# Side-chain variations on a minibinder for a MarR family protein

The starting design was a helical minibinder of 73 residues, set against a MarR family transcriptional regulatory protein. Every structure and binding outcome described here came from computational prediction, and none was measured.

Target sequence: MTKLRTANLLGALAGAVVERLEARLKSHPNQTGSAAAALNLIALYEGCSNVALSQALRLSHPATVRLVDKLEATGLVENRQGNDRRAVALYLMPAGRERMRAVLEERCLTLDAIIDVLSPDQRQQLDGIAETLLRVFAATPLESVHICRLCDESRCPADLCPVHQQALSLLAKG

Starting binder sequence: HLTIKEIFAIKRAENIVILKQLIEYHKDDPDNKKQVEDELFWVENIDASKFTDRKLVHITIIVMAIIQLMTNK

A model of the two together, with the target as the first chain:
């Protein structure tokens, strides 16, 4: 019974957190979450292809192309050819970089407000619980990339990140 | 123990070899061949000094996922 209650609370908590994060994203149609993640991933891996982006986003290649085309049409992203004219590479425009910064800031403010009701001890307990669960969720190298698609690296050093450490462990095995 | 940059360099070299083999594998499929050529160009031109250790691990993982995808086509 106690284990069943814990699972129920986890599900309710996860839904409430996601709903608050999504409420800060005001755009329509309902691709705002994918657009935000795409901007973040392009910022992290500038010069990457549409296929690279599709793997990190877990979207089909055609869906990724349509998303990128929309981001280009709104002036947030550009495709560049390299000097040898064979390469097509994704880069953020200044407006895309600013939108990405704004999205990460709003995400951080929302999460900070949620944890403000917790005591320092409760935050430490939550860290330990999250670390345990995220290590398990990062079951494959690609899953670890996907989990981190909206993470702020400045708030979670790599050597303390359970997802990064699991990804590194799995990669070292390969 | 190897540093993250050393692991990246080893994996990058291995992945470049595999990508070149995939270009030959797809020689009769121009769209797939072009895709692998674009990925090889990206991988060959990564400047590791511009990326944090976390980003280098993620890049390596993404390249390996691309290789798996193109191997299965």

The binder's third helix, from R54 to I66, lay across a target surface that included Y45, A52, V145, E153 and H164. Its second helix sat beside the target's G47 to A52 stretch and the loop around A87. The first helix touched the target near its C-terminus.

## 1. K55R

With K55R in its third helix, the first candidate was predicted to bind more tightly than the start, and it became the running best. Lysine had rested against the target's L44 and Y45. Arginine kept both contacts and added a hydrogen bond to Y45 and a salt bridge to the target's E153. Its broad, charged guanidinium group can serve several partners at once, which probably explains the gain.

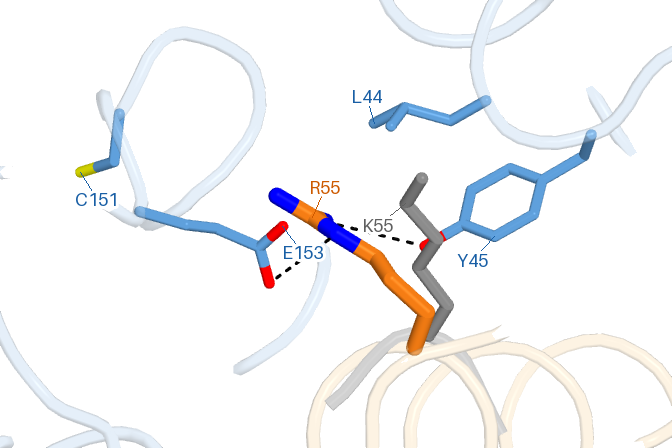
K55R, with the old side chain in gray, the new one in orange, and target residues L44, Y45, C151 and E153 in blue. The close-ups each come from a single predicted structure, whose polar contacts are dashed; the discussion ignores those that don't recur across predictions.

## 2. K34D/V57Y

The pair K34D/V57Y left the design less likely to bind, by the model, and was dropped. In the second helix, lysine had touched the target's D84 and R86, whereas aspartate only grazed R86. In the third, tyrosine reached the target's L171 and hydrogen-bonded to the A167 backbone, but the binder's R54 lost its salt bridge to E153. Either mutation could have been responsible.

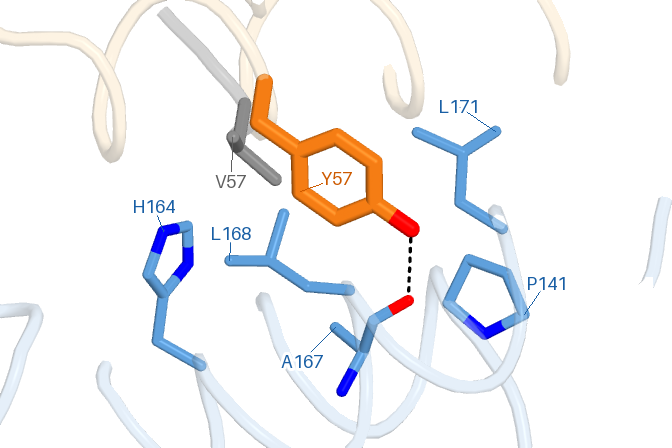
V57Y beside target residues H164, A167, L168 and L171.

## 3. H58N

H58N tightened predicted binding and was carried forward with K55R. Like histidine, asparagine at this third-helix position hydrogen-bonded to the target's Y45 and touched V145, but it traded contact with C148 for packing against Y45. The binder's W42 also gained a hydrogen bond to the target's G47 backbone. A smaller polar side chain may have let the surfaces settle together.

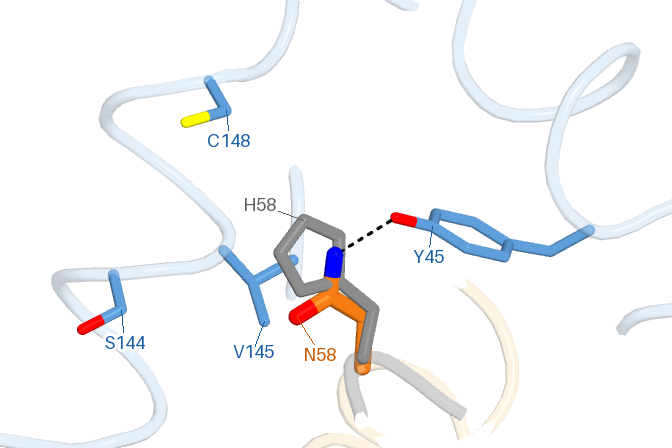
H58N among target residues Y45, S144, V145 and C148.

## 4. R55I

The R55I candidate was predicted to bind far more weakly than the running best. Isoleucine touched the target's L44, Y45 and E153, but could not form arginine's salt bridge. Leaving an acidic group beside a hydrocarbon, in place of a positive partner, was a likely cost.

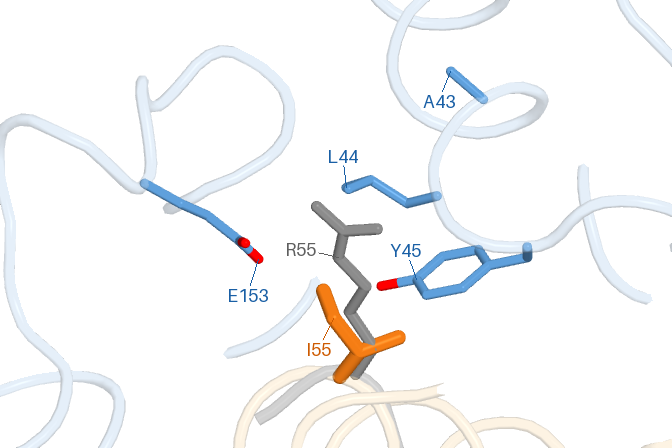
R55I with target residues A43, L44, Y45 and E153.

## 5. I62E/M64I

Predicted binding weakened with I62E/M64I, and neither third-helix mutation was kept. The binder's I62 had nestled among the target's Y45, A52 and V145, while glutamate held only A52. At position 64, isoleucine scarcely reached the target's L171, which methionine had contacted. A charge in a largely nonpolar site is a plausible cause, though the two effects were not separated.

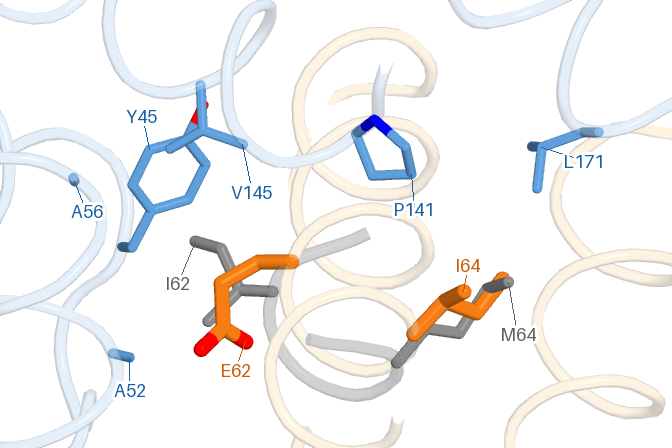
I62E/M64I near target residues Y45, A52, V145 and L171.

## 6. I62F

By the model, I62F was about as likely to bind as the running best, so isoleucine stayed. Phenylalanine preserved the contacts with the target's Y45, A52 and V145 and extended to L142. The site apparently had room for a larger hydrophobic group, without rewarding it.

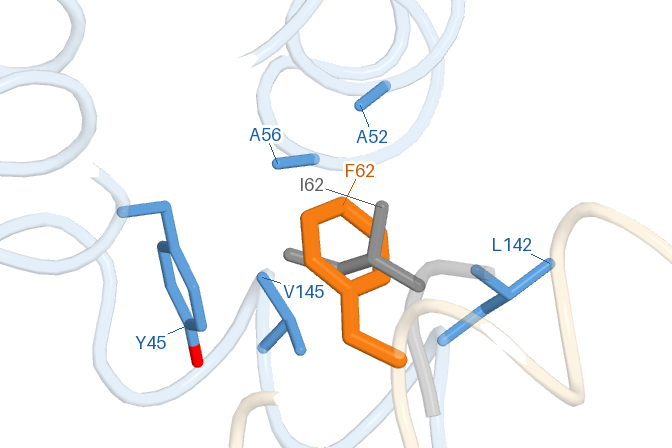
I62F among target residues Y45, A52, A56, L142 and V145.

## 7. R55Q

R55Q gave a candidate predicted to bind more weakly. Glutamine remained against the target's Y45 but lost both the L44 contact and the E153 salt bridge. Polarity alone seemed a poor substitute for arginine's reach and charge.

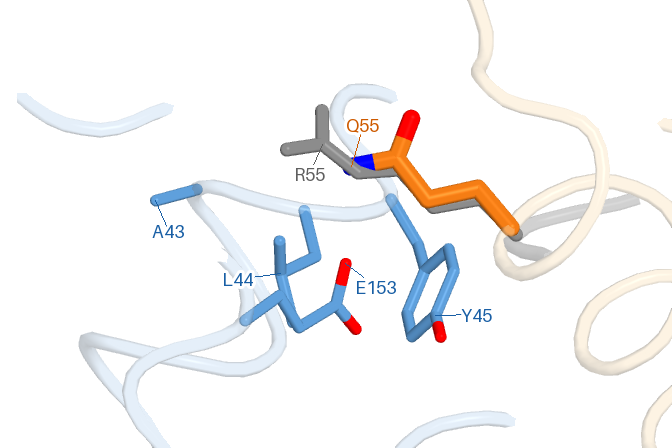
R55Q beside target residues A43, L44, Y45 and E153.

## 8. T52G

After T52G, in the loop before the third helix, the design was far less likely to bind, by the model. Threonine had only brushed the target's E153, and glycine made no lasting contact, so direct contacts hardly explain a drop this large. Glycine's flexibility may have loosened the loop and shifted its neighbors. In keeping with that, the binder's F51 and V57 lost touch with the target's Y45 and L168, respectively.

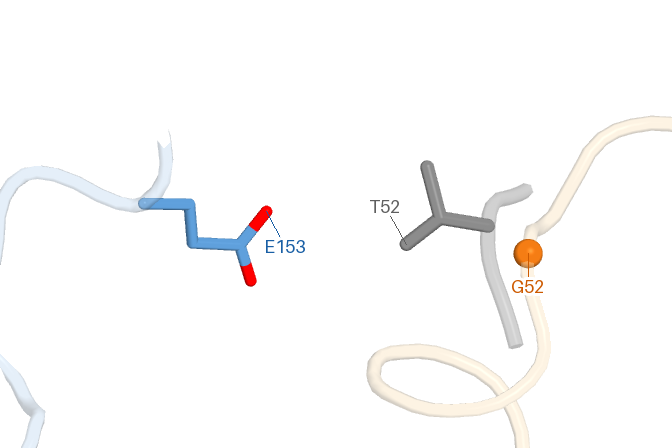
T52G near target residue E153.

## 9. R55Y

Weaker binding was predicted for R55Y, and arginine was retained. Tyrosine lay against the target's L44, Y45 and E153 without a salt bridge. The binder's T52 picked up a hydrogen bond to E153, but this apparently did not make up for the missing charge pair.

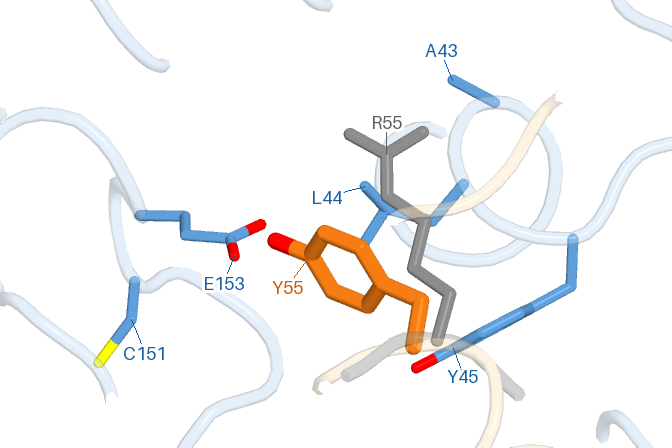
R55Y with target residues L44, Y45, C151 and E153.

## 10. I66V/L69E

Together, I66V/L69E made the design more likely to bind, by the model, and both joined the running best. Late in the third helix, valine touched the target's V51 and A52 just as isoleucine had. Position 69 stayed peripheral, with glutamate only skimming the target's Q55.

Glutamate may suit such an edge better than leucine. Farther away, the binder's K34 gained a hydrogen bond to the target's R86 backbone, and its Q35 met the target's V51 and H61. The local contacts do not explain the gain, and neither mutation can be credited alone.

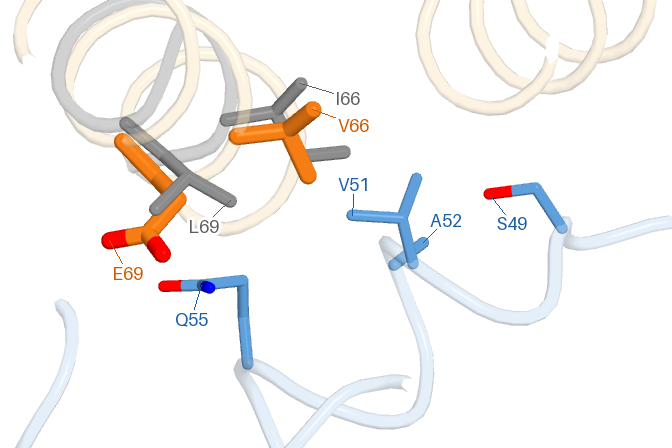
I66V/L69E beside target residues S49, V51, A52 and Q55.

## 11. W42R

W42R, in the second helix, weakened predicted binding sharply. Tryptophan had covered the target's Y45, G47, C48 and A52. Arginine left that patch, touching the target's S49 and hydrogen-bonding to the V88 backbone instead. A flexible, charged chain probably could not replace a flat ring spread over the loop.

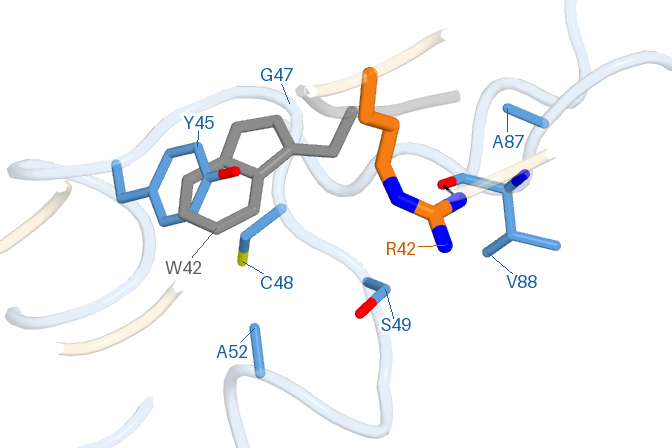
W42R with target residues Y45, G47, C48, S49, A52 and V88.

## 12. N58Y/V66H

The model rated N58Y/V66H far less likely to bind than the running best. Tyrosine touched the target's L44 and V145 but gave up asparagine's hydrogen bond and packing with Y45. Histidine kept the target's V51 and lost A52. Both mutations put rings where compact side chains had fitted, so either or both may have disturbed the seating of the third helix.

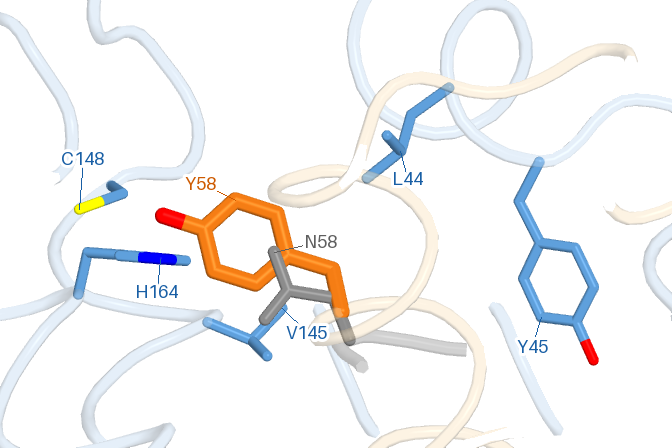
N58Y among target residues L44, Y45, V145, C148 and H164.

## 13. K34D/I59M

Predicted binding was essentially unchanged by K34D/I59M, and the pair was not adopted. Aspartate lost lysine's contacts with the target's R86, while methionine, in the third helix, took over isoleucine's contact with the target's Y45. Unless the effects cancelled, both positions had some latitude. That hints, without proof, that V57Y was the costlier part of candidate 2.

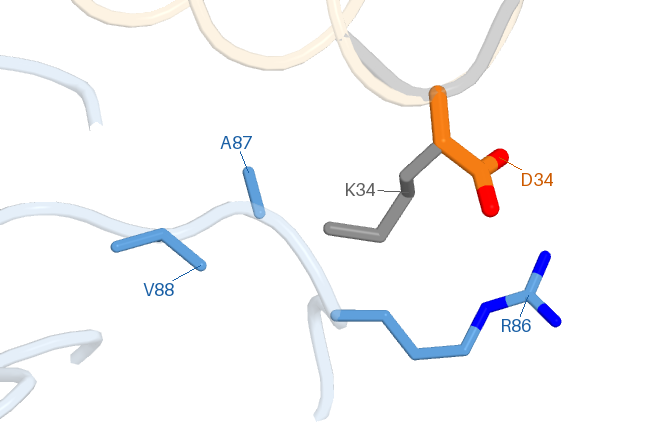
K34D near target residues R86, A87 and V88.

## 14. W42I/R54K

Combining W42I/R54K produced a candidate expected to bind more weakly. Isoleucine reached only the target's S49, vacating tryptophan's patch. Lysine stayed against the target's A158 and H164, but lost arginine's salt bridge to E153 and hydrogen bond to the C156 backbone. Keeping one residue hydrophobic and the other positive did not preserve their interactions, although the cost cannot be divided between them.

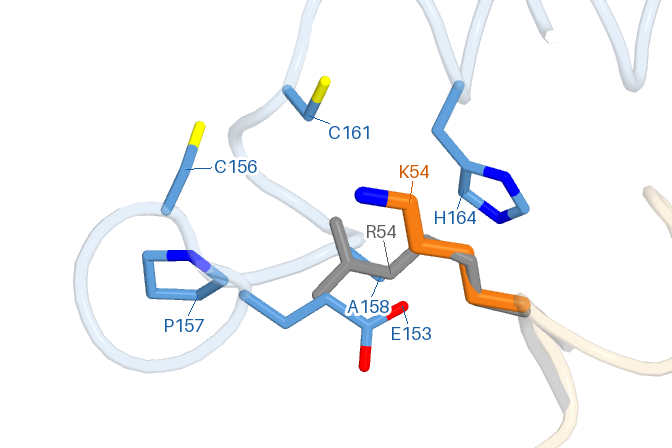
R54K beside target residues E153, C156, A158 and H164.

## 15. R55M/V57Y

With R55M/V57Y, the design was less likely to bind, by the model. Methionine touched the target's Y45 but lost L44 and the E153 salt bridge. Tyrosine kept valine's contacts with the target's H164 and L168, adding L171 and a hydrogen bond to the A167 backbone. The result fits the other replacements of the binder's R55, though tyrosine's bulk may also have contributed.

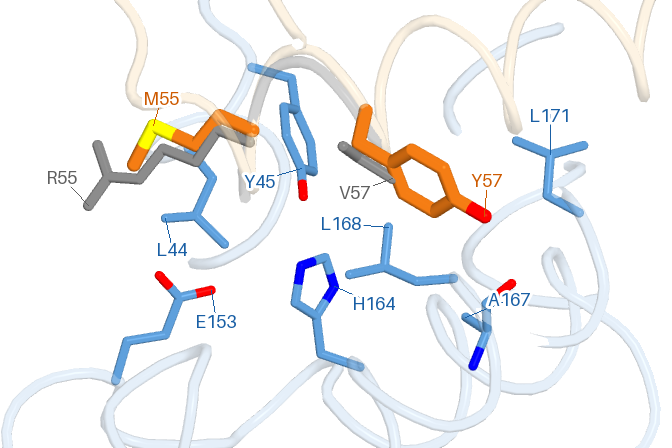
R55M/V57Y with target residues L44, Y45, E153, H164, A167, L168 and L171.

## 16. N58R

On its own, N58R was predicted to bind far more weakly. Arginine kept contact with the target's V145 and formed a salt bridge to E153, but abandoned Y45. Meanwhile, the binder's R54 lost its own bridge to E153, and its W42 and F51 came away from the target's Y45. The new arginine seems to have competed for an occupied partner while disrupting the cluster around that tyrosine.

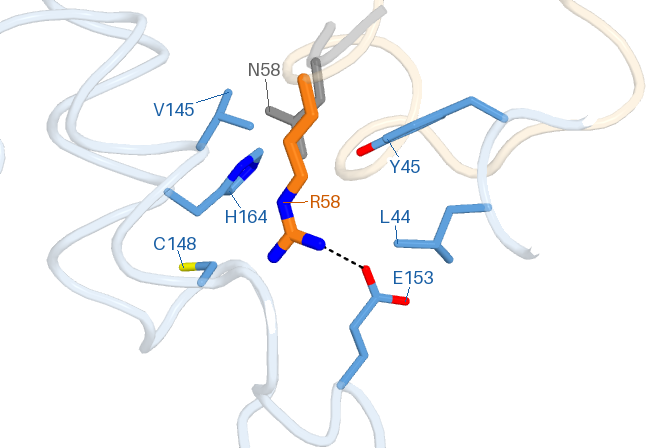
N58R among target residues L44, Y45, V145, C148, E153 and H164.

## The best design overall

The best of the series carried K55R/H58N/I66V/L69E. It was predicted to bind far more tightly than the start, and its interface was modelled with confidence.

Final binder sequence: HLTIKEIFAIKRAENIVILKQLIEYHKDDPDNKKQVEDELFWVENIDASKFTDRRLVNITIIVMAVIQEMTNK

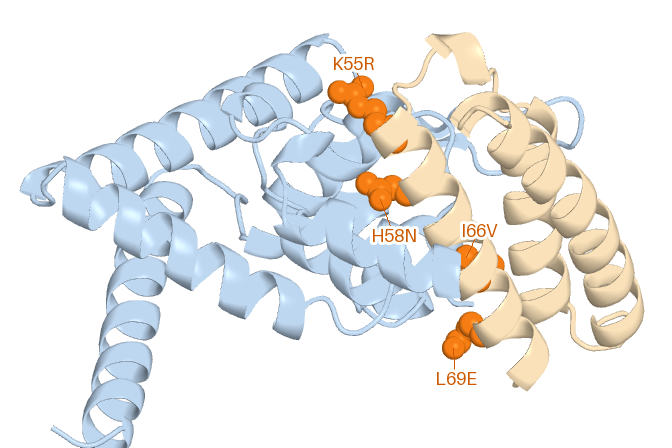
The whole final complex, with the target in pale blue, the binder in pale orange, and side chains that differ from the start as orange spheres.

## What this target wants from a binder

The predictions favor a binder that surrounds the target's Y45 and supplies positive partners for its E153. Arginine at binder position 55 did both and outranked every alternative tried. The binder's R54 also bridged to E153, though it was only changed as part of a pair. Around the target's Y45, the model preferred a broad aromatic tryptophan at binder position 42 and a small, hydrogen-bonding asparagine at 58. Position 62 accepted either isoleucine or phenylalanine, and valine at 66 with glutamate at 69 was favored as a combination.

The predictions argue against neutral residues at binder position 55, arginine at 42 or 58, and glycine at loop position 52. Paired mutations add more tentative warnings against a charge at 62 and bulky rings at 57, 58 and 66. Extra contacts were no guarantee of improvement, particularly when existing ones to the target's Y45 or E153 were lost.